Review of a minibinder design against a Hyphomicrobiales acyl carrier protein

The target is an acyl carrier protein from Hyphomicrobiales, and the sequence used may be one domain of it.

Target sequence: MPVADGPGSSRALNFSSCPANCRAGTARNPRTGAPVELYDQIVEVIAKEGMVEADKITPDATIESLDLKSIDIVMILTAIEEKFDVYIPMDGAFQEAKTIQDLVDALAAHIKKEKS

The site is mostly helical. Its center is a largely nonpolar stretch of target residues I71, V74, M75, L77 and T78, joined by loop residues M51, Y87 and M90. The target's acidic E49, D72, E81 and E82 and polar S70 and Q95 also belong to this surface.

The binder is a helical, 94-residue minibinder rich in arginine and lysine, which at the outset cannot be placed on the target with confidence.

Starting sequence: SPERRAMMNRAYIVLRAIKREIKREIRRRGVKERDVRKPVKDYMSEPLDTVMRIMKKNPSLSTRELERRVRRAMRNSYKSLMREIEEAAKNANQ

Predicted complex (target, then binder):
Amino acid sequence: MPVADGPGSSRALNFSSCPANCRAGTARNPRTGAPVELYDQIVEVIAKEGMVEADKITPDATIESLDLKSIDIVMILTAIEEKFDVYIPMDGAFQEAKTIQDLVDALAAHIKKEKS
Amino acid sequence: SPERRAMMNRAYIVLRAIKREIKREIRRRGVKERDVRKPVKDYMSEPLDTVMRIMKKNPSLSTRELERRVRRAMRNSYKSLMREIEEAAKNANQ
């Protein structure tokens, strides 16, 4: 059995957990199957539209801890729709995300599904 | 609550249309979005309140009719935002 040195190697990389030598467009997040670079793009949109420092956007952060209001969520989702040319329904699923990890995972999975 | 979620979804559709129109106008005038980010965000808060108010008074409106009423109610504020964007365009040409 190999030693368990893999699971802790990229904890500081937030959401994608991409090991060294990841190439753009080929590495995929095991939770959603979405490309790793998609996660970076989503985090960038959140930081820009929410006016939040990128280093504060961590998997453990919550919508409340970043002080994101309903209008900020609307601005973020709208920007995602425009950037990736997808439709994001607001029938509750994205409004009920509690952590940034949940929000980013849901967006990445949705975008992957819409682009397939 | 399910009713609040449905109201927010309709509000989202209307705000999306309004934001896309504003971005097109920014691009048409050659202004960078970062130069007008704050006034645009401040303006977008007003349509959210307006959408919620109209929906409370007229719960049976279609989303398309809701959008038309919001745009009509916001017409003066929208013109003021466009003037701010044009002033930003003039300053960028300095």
């Amino acid at each position: 059995m190999p030693v368990a040195d893999g699971p802790g190697s990229s904890r500081a990389l937030n959401f994608s957990s991409c090991p060294a030598n990841c190439r753009a467009g080929t590495a995929r997040n095991p939770r959603t199957g979405a490309p790793v670079e998609l996660y970076d793009q989503i985090v960038e949109v959140i930081a820009k539209e929410g006016m939040v420092e990128a280093d504060k956007i961590t998997p453990d952060a919550t919508i409340e801890s970043l002080d994101l209001k309903s209008i900020d969520i609307v601005m973020i989702l709208t920007a995602i729709e425009e950037k990736f040319d997808v439709y994001i329904p607001m029938d509750g699923a994205f409004q009920e995300a509690k952590t940034i990890q949940d929000l980013v995972d849901a967006l990445a999975a949705h975008i992957k599904k819409e682009k397939s | 609550s399910p009713e609040r979620r449905a109201m927010m979804n309709r509000a989202y559709i209307v705000l999306r249309a309004i934001k896309r129109e504003i971005k097109r106008e920014i691009r048409r005038r050659g202004v960078k979005e970062r130069d007008v980010r704050k006034p645009v965000k401040d303006y977008m808060s007003e349509p959210l309140d307006t959408v919620m108010r109209i929906m409370k008074k007229n719960p049976s409106l279609s989303t398309r009719e809701l959008e038309r009423r919001v745009r009509r109610a916001m017409r003066n504020s929208y013109k003021s935002l466009m003037r701010e964007i044009e002033e930003a365009a003039k300053n960028a040409n300095q």

All structures and binding effects here come from prediction, so they are plausible estimates at best, not measurements. Each round makes substitutions in the running best and is judged against it.

Round 1. The binder substitutions R5T, M8A and K23H, all in helix 1, are disfavored by the calculation. They remove two positive charges and trim a nonpolar side chain to a methyl group. The binder has no reliable placement before or after, so contacts cannot explain the result, and the starting design remains the running best.

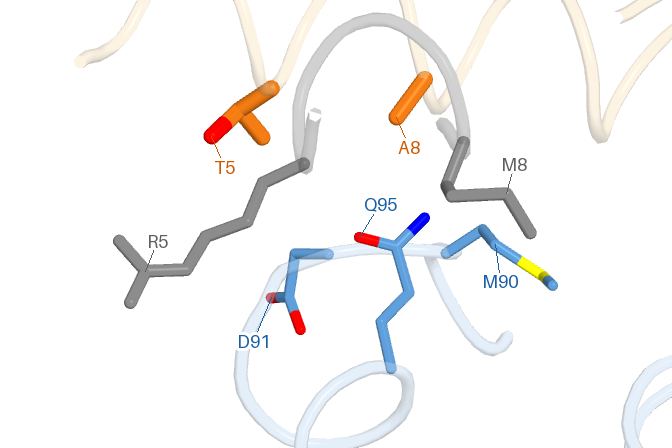
R5T and M8A near target M90, D91 and Q95, with the old binder laid onto the new pose; in the close-ups, old side chains are gray, new ones orange and target residues blue. These views use one predicted model apiece and draw its polar contacts as dashes; the text counts only contacts that most of the models share.

Round 2. R16G, alone in helix 1, is expected to reduce affinity. Glycine gives up a charge that could complement the acidic site, and its flexibility tends to destabilize helices. Either effect could be responsible, but neither design docks clearly enough to tell, and R16 stays.

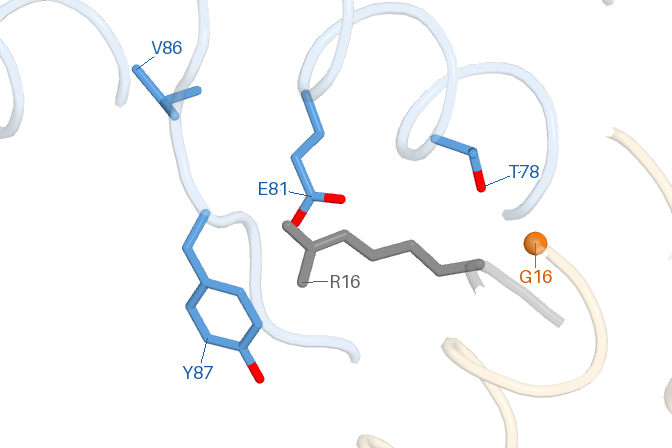
R16G with target T78, E81, V86 and Y87.

Round 3. Combining R20H and K23H in helix 1 with R37I in helix 2 is computed to be unfavorable. Three basic side chains become mostly uncharged, which might lessen the modelled attraction to the target's carboxylates. The binding geometry remains uncertain, and the set is dropped.

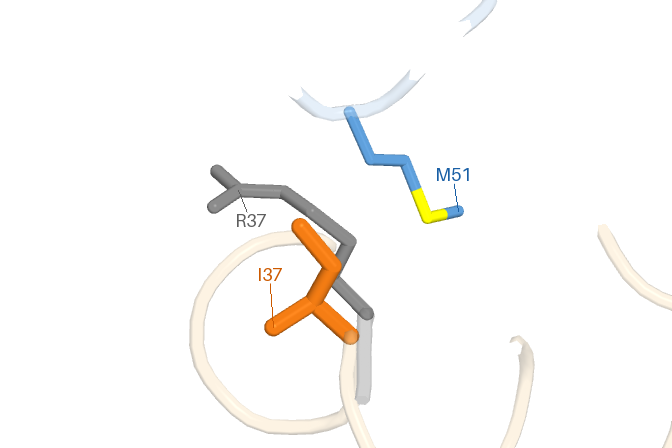
R37I beside target M51, with the old binder superimposed on the new pose.

Round 4. The helix 1 pair R5A and K19R is predicted to be neutral. Unlike the starting design, this variant settles into an interpretable position. Binder R19 forms salt bridges with target E49 and E82 and rests against M75 and T78, while binder A5 only grazes target M90 and Q95. Arginine seems suited to a nonpolar patch bordered by acids, yet these contacts bring no overall gain, and neither substitution is kept.

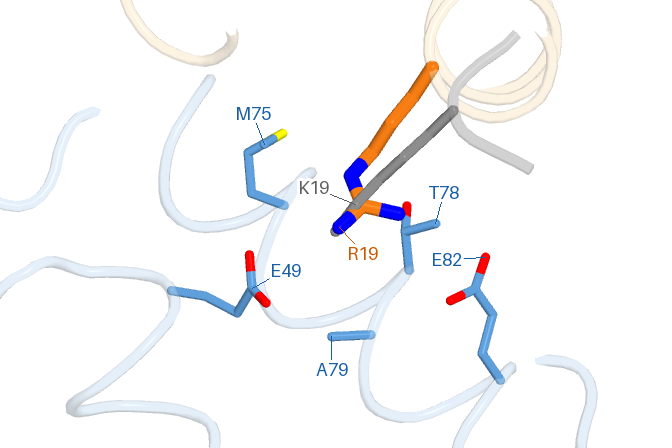
K19R among target E49, M75, T78, A79 and E82.

Round 5. R5G, M8F and Y12Q are together predicted to be deleterious. Along one face of helix 1, they introduce a flexible glycine, add an aromatic ring at position 8 and remove one at position 12. With no dependable model of either complex, the cost cannot be assigned to any one of them.

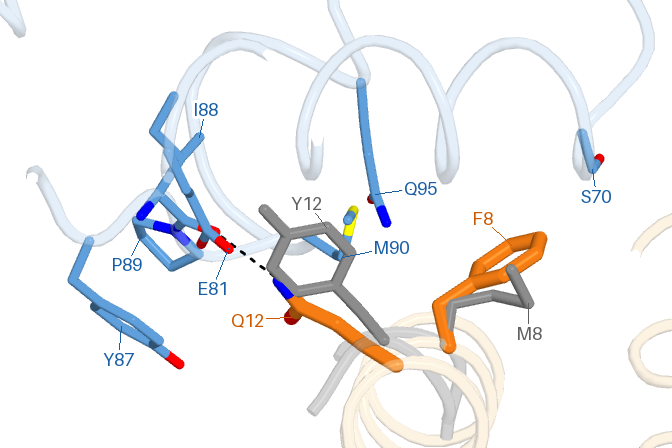
Y12Q and M8F with target S70, E81, Y87, I88, P89, M90 and Q95.

Round 6. At the same positions, R5H, M8L and Y12I are also disfavored by the calculation, and the binder's position stays unresolved. This round and the previous one both sacrifice the arginine's charge, the methionine's flexibility and the tyrosine's ring. At least one of the original side chains may therefore be useful, and all three remain.

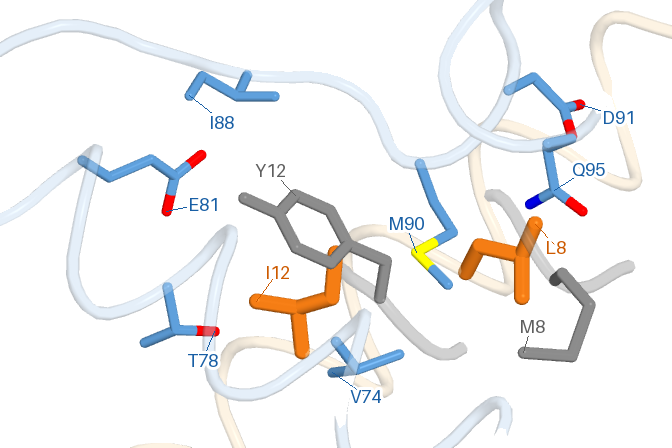
Y12I and M8L with target V74, T78, E81, I88, M90, D91 and Q95.

Round 7. R20Y in helix 1 with K41E in helix 2 is expected to reduce affinity. One positive charge is removed and another reversed, plausibly a poor match for an acidic surface. That reading rests on chemistry alone, since no trustworthy contacts emerge, and the pair is set aside.

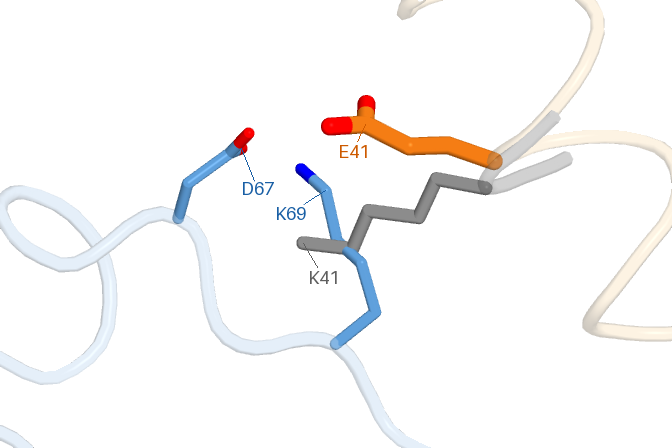
K41E near target D67 and K69, with the old binder overlaid on the new pose.

Round 8. K23I in helix 1 and R37P in helix 2 are computed to be unfavorable. Both remove basic side chains, and proline also lacks the backbone amide hydrogen used in helical hydrogen bonding. Neither design has a settled orientation that could reveal the cause, and the running best is unchanged.

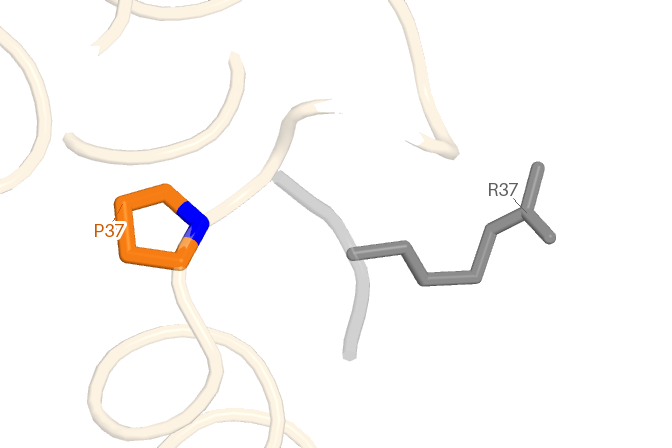
R37P, with the old binder laid onto the new pose and no target residue near enough to draw.

Round 9. R5S with R16N is predicted to be damaging. Two long arginines in helix 1 give way to short, neutral residues that favor helices less. The result agrees with round 2 in suggesting a use for R16, although the change at position 5 and the still uncertain docking limit that inference.

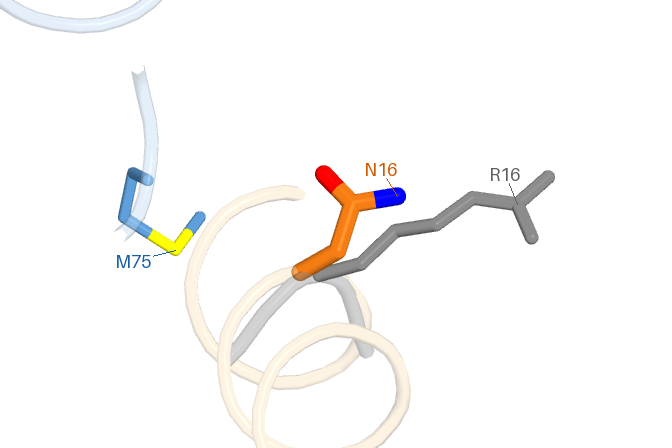
R16N near target M75, with the old binder superimposed on the new pose.

Round 10. I13N and K23M, both in helix 1, are favored by the calculation. The binder now takes up a defined position, with its N13 lightly touching target Y87 and M90 and its M23 just reaching target E82. Such marginal contacts hardly explain the gain, and neither substitution is tested alone. Since a lysine is lost, net positive charge is evidently not the whole story. Both substitutions enter the running best.

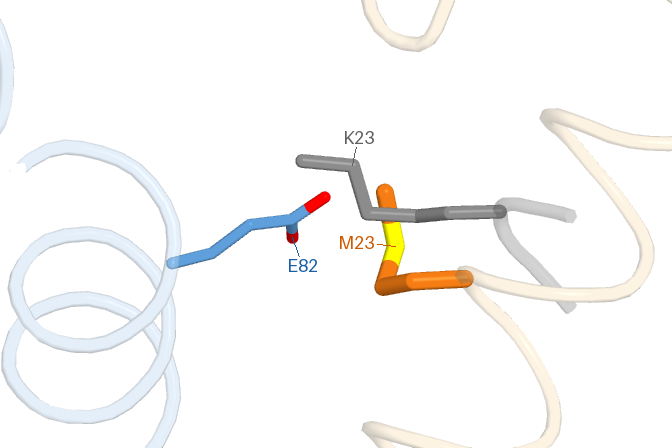
K23M beside target E82.

Round 11. Y12D in helix 1, with E33L and K38H in helix 2, is predicted to be strongly deleterious. In the running best, binder Y12 lies against target V74, M90 and Q95, binder K38 leans on target M51, and binder E33 sits near the like-charged target E49. The variant can no longer be placed reliably. Putting a small carboxylate where a ring covered nonpolar surface is a likely cause, though it is not isolated here. Any relief of repulsion from E33L is masked, and the set is discarded.

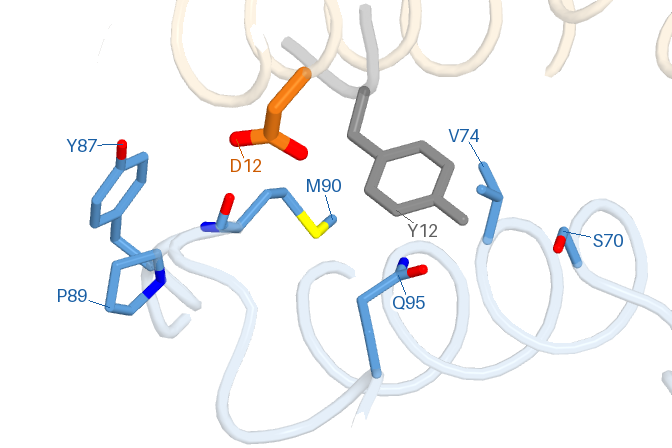
Y12D with target S70, V74, Y87, P89, M90 and Q95, the variant being laid onto the earlier design's pose.

Round 12. N9P, a single substitution in helix 1, is expected to enhance affinity greatly. Binder N9 packs against target M90 and hydrogen bonds to its backbone, whereas P9 only skims target M90 and Q95. The gains appear at neighboring positions: binder M8 now meets target M90, and binder Y12 contacts target T78 and hydrogen bonds to its backbone. Proline usually disturbs a helix, but here it may adjust the early turns so that these larger side chains seat better. N9P is carried forward.

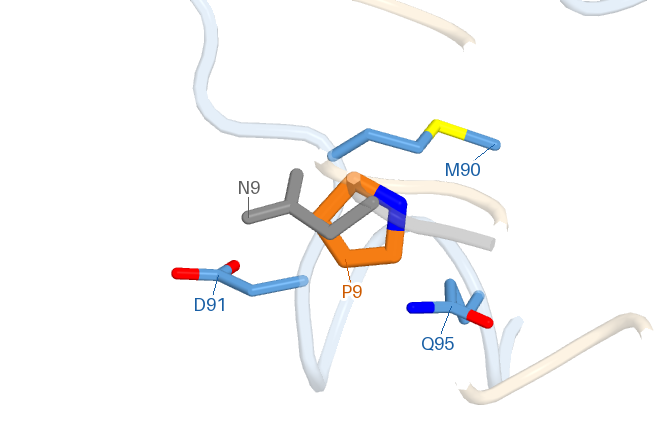
N9P with target M90, D91 and Q95.

Round 13. The helix 1 set R16H, K19I and R27Y is computed to be highly unfavorable. Beforehand, binder R16 forms a salt bridge with target E81, lies along E81 and Y87, and hydrogen bonds to the backbone of I88. Binder K19 rests on target M75 and T78, hydrogen bonding to T78 and to the M75 backbone, while binder R27 pairs with target E82. Afterward, no credible binding mode remains. The replacements probably lack the charge and flexible reach that these contacts need, though their separate costs are unknown. All three original residues stay.

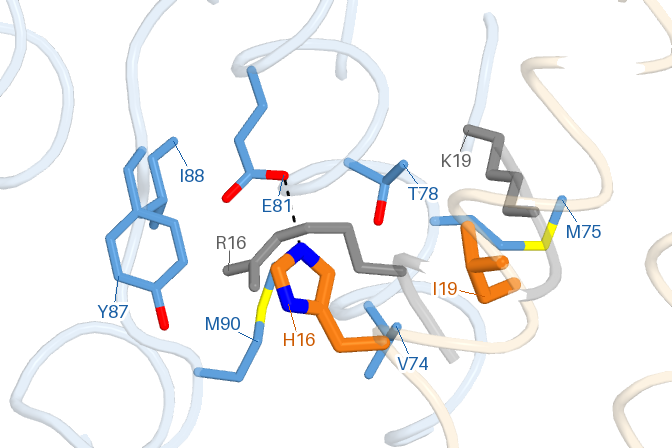
R16H and K19I with target V74, M75, T78, E81, Y87, I88 and M90.

Round 14. Y43F and S45A in helix 2, together with M74T in helix 3, are predicted to be beneficial. Binder positions 43 and 74 make no consistent contact with the target in either form, and binder A45 touches target I71 more lightly than S45 does. Elsewhere, binder K41 gains a hydrogen bond to the backbone of target E49. The benefit may be indirect, through alanine's preference for helices or altered packing within the binder. The three join the running best as a group.

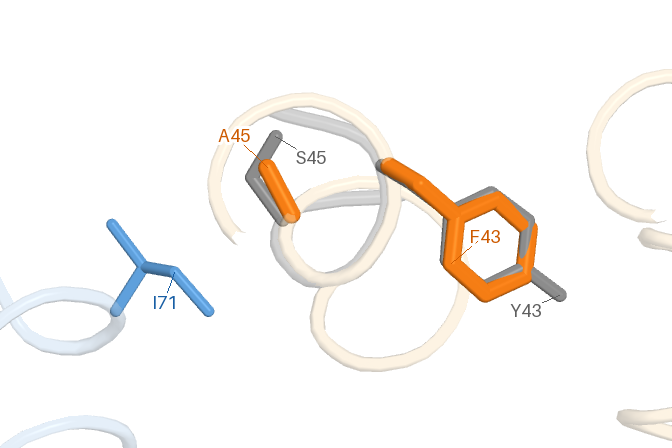
S45A and Y43F with target I71.

Round 15. R5E and R16L in helix 1, plus K38F in helix 2, are expected to reduce affinity sharply. Binder R5 contacts target Q95 through packing and a backbone hydrogen bond, and binder K38 contacts target M51, but neither E5 nor F38 keeps a steady partner. Binder L16 settles against target V74 and L77, giving up the arginine's links to E81, Y87 and I88. The whole binder shifts, bringing its P9 against target Q95, its Y12 against target I73 and its R20 into a salt bridge with target E81. Meanwhile, binder R4, M8 and Y12 lose their contacts with target S70, M90 and L77, respectively. The new contacts apparently cannot replace those that set the earlier alignment, and the variant is dropped.

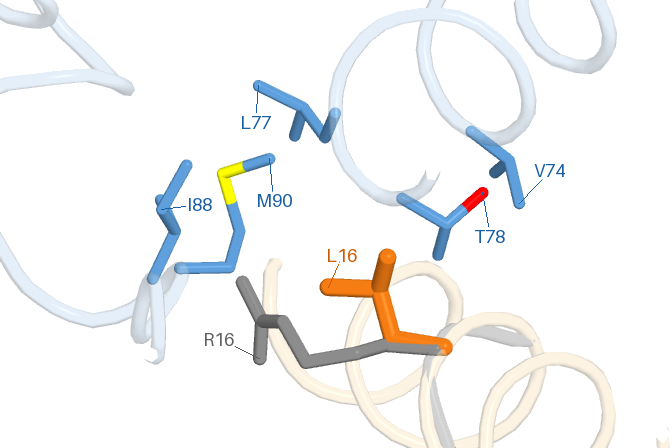
R16L with target V74, L77, T78, I88 and M90, the old binder being overlaid on the new pose.

Round 16. K41R in helix 2 is predicted to be tolerated, with essentially no change. Both side chains form a salt bridge with target D72 and lie against target M75. Arginine trades the lysine's contact with target M51 and its hydrogen bond to the E49 backbone for packing against I71. In addition, binder R37 reaches target M51 and binder M8 reaches target Q95. These exchanges seem to balance, suggesting that either long, basic residue serves. The running best keeps K41.

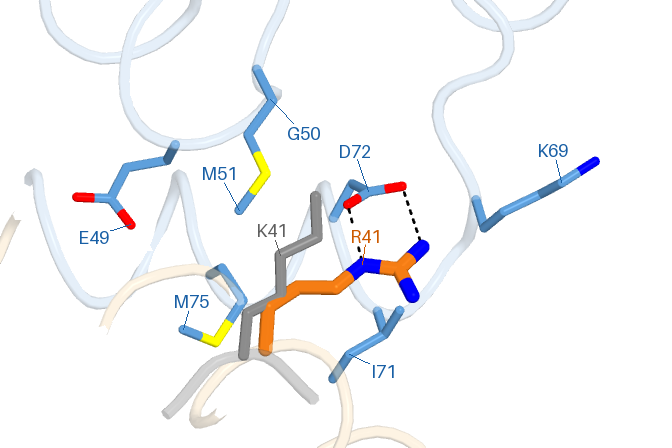
K41R among target E49, G50, M51, K69, I71, D72 and M75.

The best design overall comes from round 14 and carries N9P, I13N, K23M, Y43F, S45A and M74T. It is strongly favored by the calculation over the starting design, and its interface is predicted with confidence.

Final sequence: SPERRAMMPRAYNVLRAIKREIMREIRRRGVKERDVRKPVKDFMAEPLDTVMRIMKKNPSLSTRELERRVRRATRNSYKSLMREIEEAAKNANQ

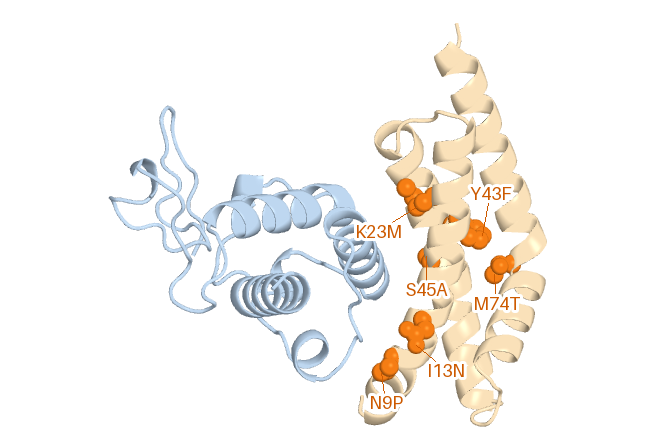
The whole final complex, with the target in pale blue, the binder in pale orange and side chains that differ from the start as orange spheres.

The predictions favor a binder that covers the target's nonpolar center with two helices. On helix 1, the aromatic Y12 spans target V74, L77, T78 and M90 and hydrogen bonds to E81 and the T78 backbone. Nonpolar binder M8 and L15 flank it, meeting target M90 and V74. On helix 2, binder M44 and L48 cover the surface around target I71.

Around that center, the predictions favor long, basic side chains: binder R16 for target E81, R27 for E82, R37 for E49, and lysine or arginine at 41 for D72. Binder K19 and K38 use their length to pack against target M75 and M51, while binder R4, R5 and N13 hydrogen bond to target S70, Q95 and Y87. The computed gains come from substitutions at the edge of this interface or away from it, most clearly proline at binder position 9.

The calculations argue against replacing binder R16, since every variant lacking it fares worse. They also caution against removing the ring at binder position 12, stripping charge from the basic contact residues, or placing acids at 5, 12 or 41, although that evidence comes from combined substitutions. Binder E33 remains close to target E49, and whether removing that charge alone would be favored is untested.